Researcher: The target is a bacterial histidine triad nucleotide-binding protein: MADCLFCRMIDKELNASVVYEDKYVFAINDINPQAPVHVLIMPKQHISSLDDATEQNLELLGHIQLRAREIARQLGLEGHFRLTTNCGEKAGQRVFHLHYHLLGGDLLDVGVGQGVK

The starting nanobody is: QVQLVETGGGLVQPGGSLRLSCTASGFYFTSYDMNWVRQAPGKGLEWLSSIRAFNPKTTYADSVKGRFTISRDNAKNTLYLQMNSLQPDDTAVYFCARTDIYDTKNKLDYWGQGTQVTVSS

Backbone model:
């Protein structure tokens, strides 16, 4: 979508610190990291939120989660990472393109009242 | 190991139809884009059609659009090509091939051995 921040990064209209990219998945460093490793992982297809996913997205959603595991391994986080997604403005979602936060390293300060958006 | 095995080729008269099948093994078929490619006698490879894994959409070369239909049955690990209105120029070895989805270049990384289709009177 032309007005989606993440779509514009995927289409190379905006710069991003790319961590991983394949045919279906795009992953970037968060500009405001909340942990020593903070990566945003998303489908290249525009899906606004997890609530907007359908049964046709079943394999894509699985692929994203398996790529998150692989990215975590590449970043030294095997067995020691948090993967989260916010659905909707009231749950803290600020960019309405489905994305997951991969968090790792020292997570001592990532708690209640510190939101990933 | 990745294996792709095409079946369903044969001899058919002009105007006839055939359905090709490609049975996949050694990988999670559901996650991969799949393709049909052919090679006519004395000619290079011609891409014919693709079907996407996720959010499945189909695409066709102009030479077969409207006559050929690609489909897949993920439960059977099988790719299909329905070929209608066949003409002598469709005579070729037909291959199924897998797209490498782990990069951005759409390379075809594994191929079947092919099945012969011959269209003649």
């Amino acid at each position: 979508m032309a007005d989606c921040l993440f779509c514009r990064m995927i289409d190379k209209e905006l710069n991003a610190s790319v961590v991983y990219e394949d045919k279906y998945v795009f992953a970037i460093n968060d500009i405001n990291p909340q942990a020593p490793v903070h990566v945003l992982i998303m489908p290249k297809q525009h899906i606004s939120s997890l609530d907007d996913a359908t049964e046709q997205n079943l394999e894509l959603l699985g692929h994203i989660q398996l790529r998150a595991r692989e990215i975590a391994r590449q970043l030294g986080l095997e067995g020691h990472f948090r993967l989260t997604t916010n659905c909707g403005e009231k749950a803290g979602q600020r960019v309405f393109h489905l994305h997951y936060h991969l968090l790792g390293g020292d997570l001592l300060d990532v708690g209640v009242g510190q939101g990933v958006k | 190991q990745v294996q792709l095995v095409e079946t369903g080729g044969g001899l058919v008269q002009p105007g006839g139809s055939l359905r090709l099948s490609c049975t996949a093994s050694g990988f999670y078929f559901t996650s991969y884009d799949m393709n049909w490619v052919r090679q006519a006698p004395g000619k290079g490879l011609e891409w014919l059609s693709s079907i996407r894994a996720f959010n499945p959409k189909t695409t066709y070369a102009d030479s077969v659009k409207g006559r050929f239909t690609i489909s897949r049955d993920n439960a059977k690990n099988t790719l299909y090509l329905q070929m209608n209105s066949l003409q002598p120029d469709d005579t070729a070895v037909y291959f199924c091939a897998r797209t490498d989805i782990y990069d951005t270049k759409n390379k075809l990384d594994y191929w079947g051995q092919g099945t012969q289709v011959t269209v003649s009177s």

Modeller: Every structure and binding outcome here is predicted, and none is measured.

Researcher: Numbering sequentially along each chain, I'm worried the binder substitution I101P might wreck binding. Should I be?

Modeller: Yes, binding is predicted to worsen. Ile101, in CDR3, rests against the target's Lys23 and Tyr24 and forms a backbone-to-backbone hydrogen bond with Lys23. The proline design has no reliable docking position. Proline lacks an amide hydrogen and constrains the backbone, which could disrupt that pairing.

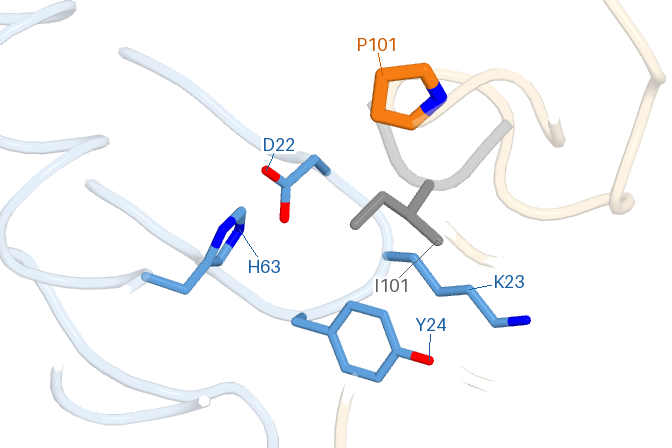
I101P beside target Lys23 and Tyr24, with the old side chain gray, the new one orange and target residues blue. Dashes in these pictures mark polar contacts in a single prediction; the text goes by what most predictions agree on, which may be fewer bonds.

Researcher: If F54E were the only difference from the parent sequence, would binding remain the same?

Modeller: No, predicted binding falls sharply. Phe54, in CDR2, nestles against the target's loop residue Tyr24 and helical Glu59, Leu60 and His63. With glutamate, the complex cannot be modelled confidently. An acid probably suits neither the nonpolar contacts nor the neighbouring Glu59.

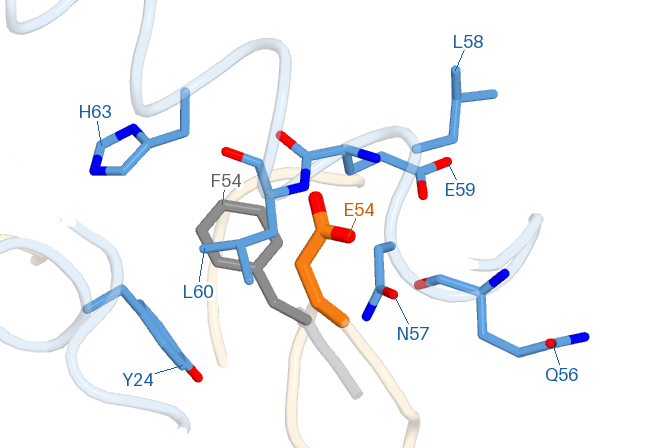
F54E laid onto the parent's pose, with target Tyr24, Glu59, Leu60 and His63.

Researcher: What does I101E do to binding?

Modeller: It greatly weakens predicted binding, leaving no dependable pose. Isoleucine offers a hydrophobic surface to the target's Lys23 and Tyr24. Glutamate might seem a partner for that lysine, but the likely cost of burying its charge appears to outweigh any attraction.

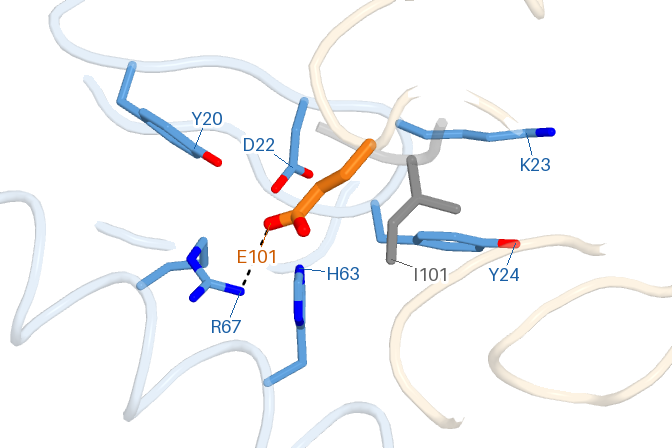
I101E with target Asp22, Lys23, Tyr24 and His63.

Researcher: Suppose someone swapped in I101Y. Would that be an upgrade?

Modeller: No, a predicted downgrade. The binder's placement becomes uncertain, so there are no new contacts to interpret. The ring may be too bulky for the space isoleucine fills beside target Lys23 and Tyr24.

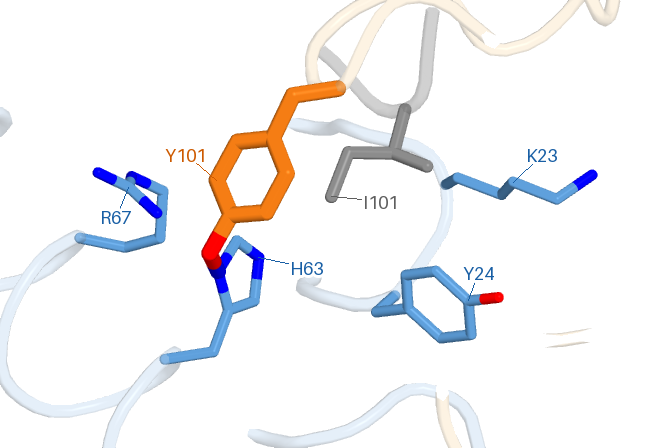
I101Y with target Lys23, Tyr24, His63 and Arg67.

Researcher: Should I worry that F54M might damage binding?

Modeller: Yes, binding is expected to worsen, though less than with glutamate. No convincing pose emerges. Methionine is hydrophobic, but its flexible chain probably cannot replace a flat ring against target Tyr24 and the helix. The parent sequence is still the starting one.

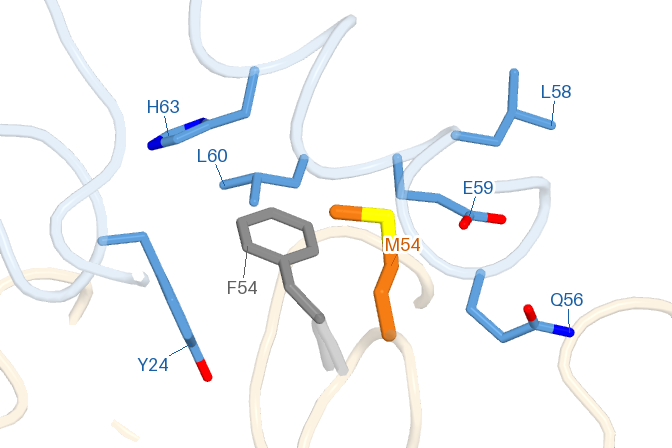
F54M laid onto the parent's pose, with target Tyr24, Glu59, Leu60 and His63.

Researcher: With R52S as the only difference, would binding stay the same?

Modeller: No, it is predicted to increase, and R52S joins the parent sequence. Both arginine and serine at this CDR2 position only graze target Tyr24, so the contacts don't explain the gain.

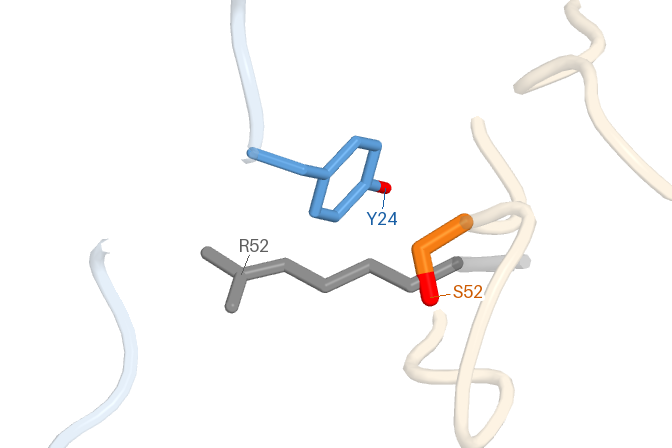
R52S beside target Tyr24.

Researcher: What does Y102D do to binding?

Modeller: It severely weakens computed binding. Tyr102, in CDR3, lies against His63 and Arg67 on the target's helix, whereas the aspartate design cannot be placed reliably. An acid could attract arginine in principle, but this short one presumably gives up too much contact surface.

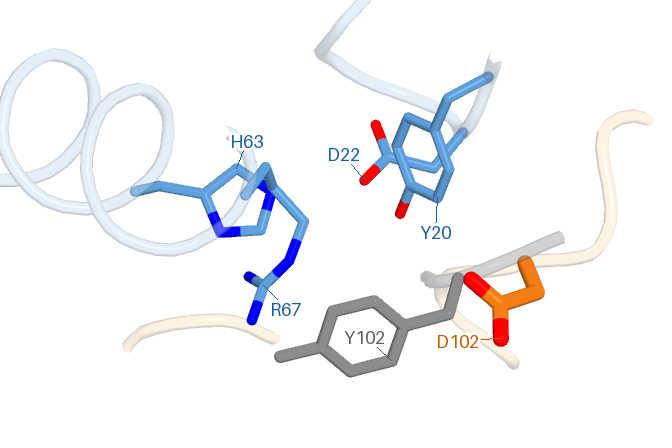
Y102D with target Tyr20, Asp22, His63 and Arg67.

Researcher: Would swapping in Y102N be an upgrade?

Modeller: No, a large predicted downgrade, again without a trustworthy pose. Asparagine is neutral and about aspartate's size, which suggests that the main problem is losing the ring against target His63 and Arg67.

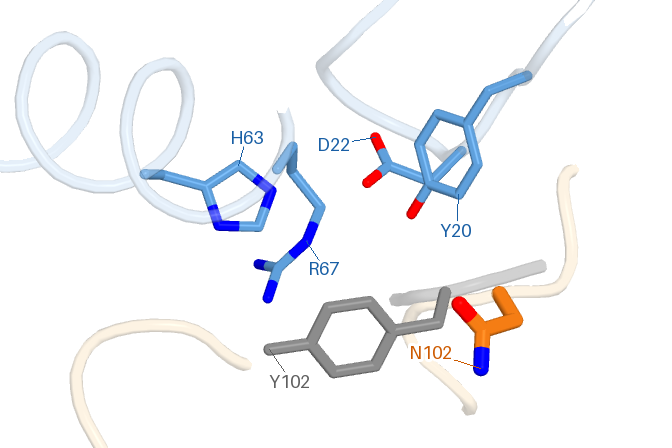
Y102N with target Tyr20, Asp22, His63 and Arg67.

Researcher: I'm worried S52F might wreck binding. Should I be?

Modeller: No, it seems to leave predicted binding alone. Serine brushes target Tyr24, and phenylalanine only skims Tyr24 and Lys23. Since small and large residues fare alike, the earlier gain may come from removing arginine's positive charge near that lysine. Ser52 stays.

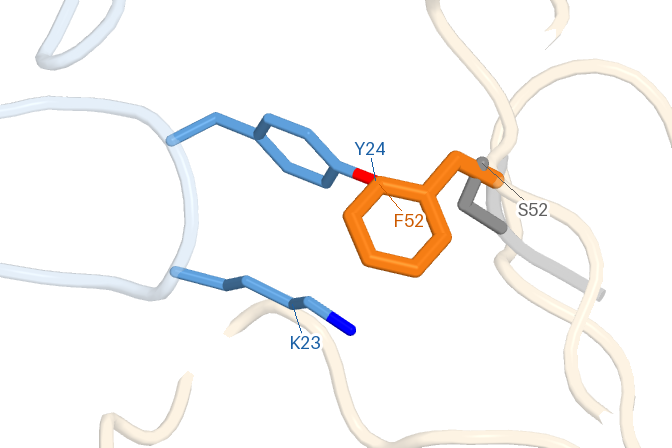
S52F beside target Lys23 and Tyr24.

Researcher: If only T104V differed, would binding remain the same?

Modeller: No, it is expected to decrease. Thr104, in CDR3, contacts Glu21 and Asp22 on a target strand, while valine keeps only Glu21. Valine has nearly the same shape with a methyl replacing the hydroxyl, so this acidic edge may prefer a polar neighbour.

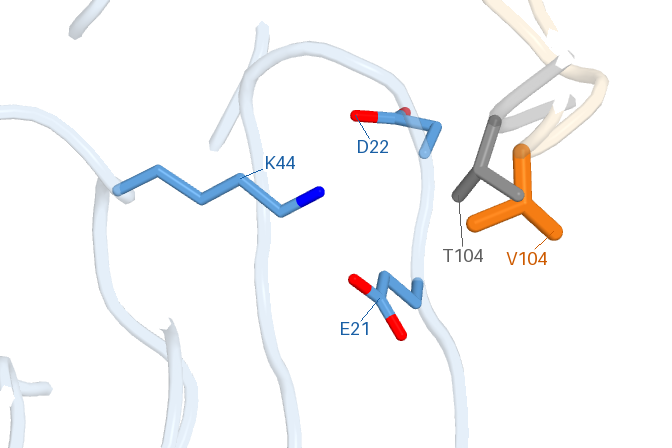
T104V with target Glu21, Asp22 and Lys44.

Researcher: What does N55I do to binding?

Modeller: It strengthens modelled binding. Asn55, in CDR2, sits against target Gln56, whereas isoleucine leans on target Tyr24. It plausibly extends the hydrophobic cover that the binder's Phe54 and Ile101 give that ring. The parent sequence now carries R52S and N55I.

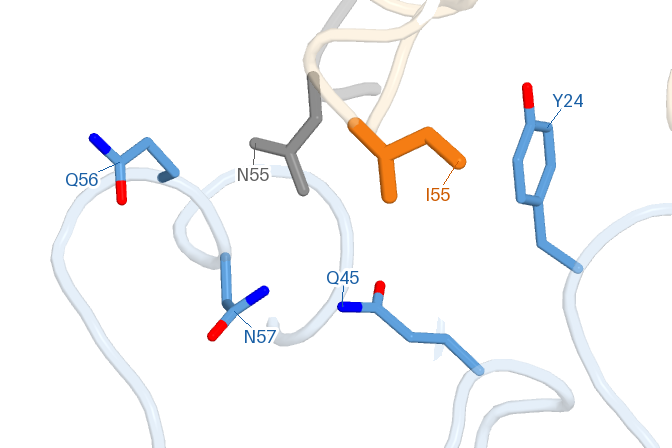
N55I with target Tyr24, Gln45, Gln56 and Asn57.

Researcher: Suppose someone swapped in S31P. Would that be an upgrade?

Modeller: No, a downgrade in the predictions. Ser31, in CDR1, lightly touches target Glu59, and proline makes no consistent contact. The binder's Ile55 also loses its contact with target Tyr24, suggesting that proline's backbone constraint disturbs the neighbouring loop.

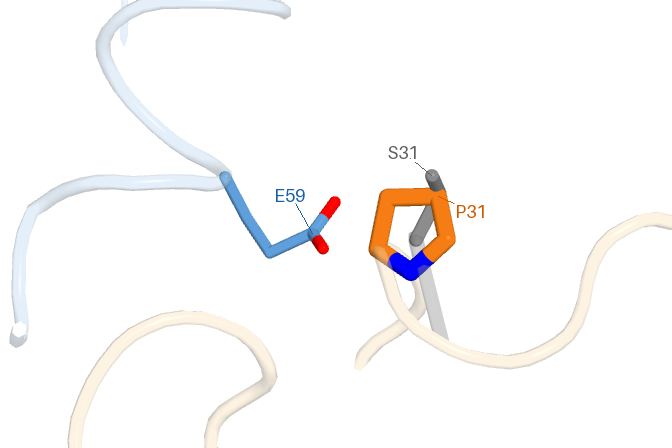
S31P beside target Glu59.

Researcher: Should I be worried about T104D?

Modeller: Yes, binding is predicted to worsen. Where threonine touches target Glu21 and Asp22, aspartate retains only Glu21 and brings a negative charge close to it. Repulsion is the likely cost.

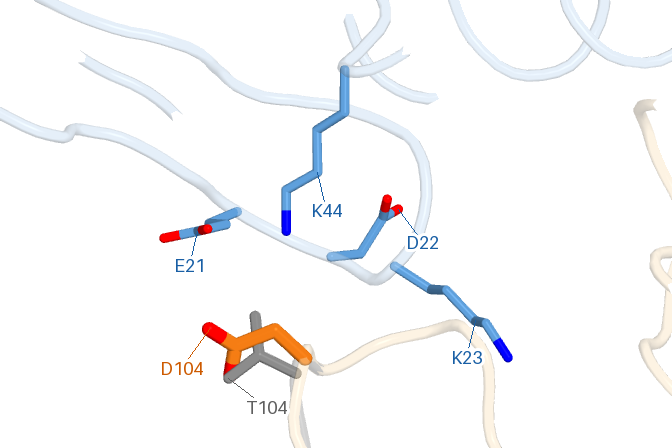
T104D with target Glu21, Asp22, Lys23 and Lys44.

Researcher: Would binding hold steady with Y102T as the only change?

Modeller: No, predicted binding drops steeply, and no credible pose remains. Threonine keeps a hydroxyl, but apparently that cannot stand in for tyrosine's reach and broad face against target His63 and Arg67.

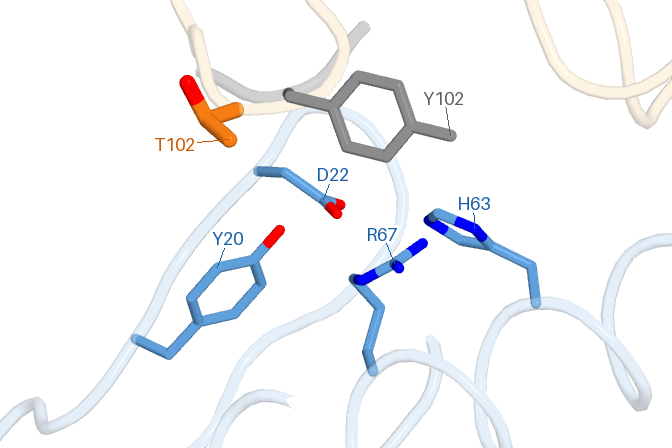
Y102T with target Tyr20, Asp22, His63 and Arg67.

Researcher: What does T99E do to binding?

Modeller: It strengthens predicted binding. Thr99, in CDR3, scarcely reaches target Lys23, while the longer glutamate forms a salt bridge with it. Nearby, the binder's Asn106 trades its hydrogen bond to Lys23 for packing, its Asp103 loses a backbone hydrogen bond to Lys23, and its Thr104 leaves target Asp22. The new charge pair appears to outweigh those losses, and T99E joins the parent sequence.

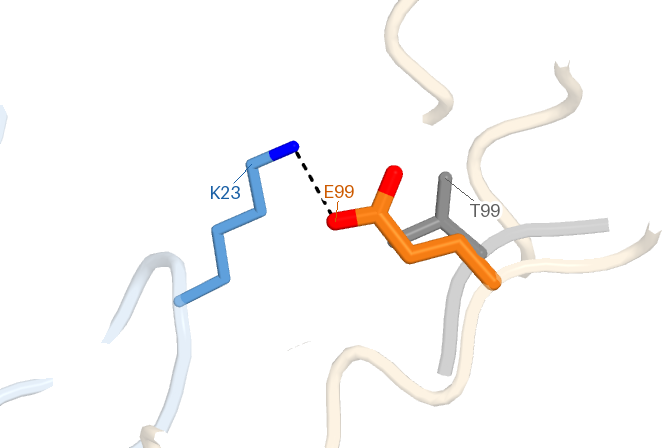
T99E beside target Lys23.

Researcher: Would putting in N106D be an upgrade?

Modeller: No, a computed downgrade. Asn106, in CDR3, rests against target Lys23, but aspartate hardly touches it. The binder's Asp103 regains its backbone bond to Lys23 and Thr104 its contact with target Asp22, evidently without compensating. With the binder's Asp33 and Glu99 already pairing with that lysine, another acid may crowd like charges together.

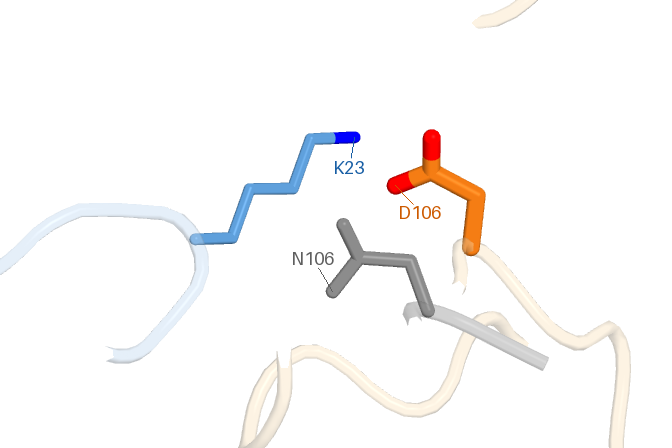
N106D beside target Lys23.

Researcher: I'm worried T104E might hurt binding. Should I be?

Modeller: Yes, binding is expected to weaken. Glutamate touches target Glu21 as threonine does, but sets two negative charges side by side. As with aspartate, repulsion is the probable reason.

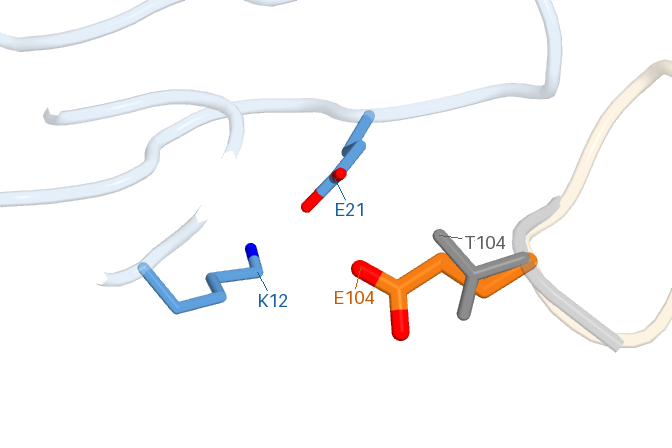
T104E with target Lys12 and Glu21.

Researcher: Which design ranks highest overall?

Modeller: The one carrying R52S, N55I and T99E: QVQLVETGGGLVQPGGSLRLSCTASGFYFTSYDMNWVRQAPGKGLEWLSSISAFIPKTTYADSVKGRFTISRDNAKNTLYLQMNSLQPDDTAVYFCAREDIYDTKNKLDYWGQGTQVTVSS

Its predicted binding is far better than the starting nanobody's, and its interface is modelled with moderate confidence.

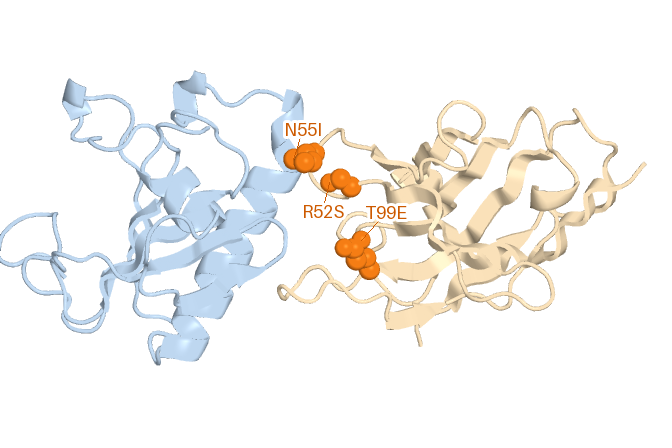
The whole final complex, with the target pale blue, the binder pale orange and the side chains changed by R52S, N55I and T99E as orange spheres.

Researcher: What does this target want from a binder?

Modeller: The predictions favor surrounding the target's Lys23 and Tyr24. Lys23 takes salt bridges from the binder's Asp33 and Glu99, a backbone hydrogen bond from Ile101 and packing from neutral Asn106. Tyr24 takes hydrophobic contact from the binder's Phe54, Ile55 and Ile101, plus hydrogen bonds from Asp33 and, in the final design, Ser52.

Against the target's helix, they favor aromatic rings at binder positions 54 and 102, while beside target Glu21 they favor small, polar, uncharged Thr104.

They disfavor short polar replacements for the binder's Tyr102, methionine at 54, a bulky ring at 101, arginine at 52 and proline at 31 or 101. An added acid improves predicted binding at 99, where it reaches the lysine, but worsens it at 54, 101, 102, 104 and 106.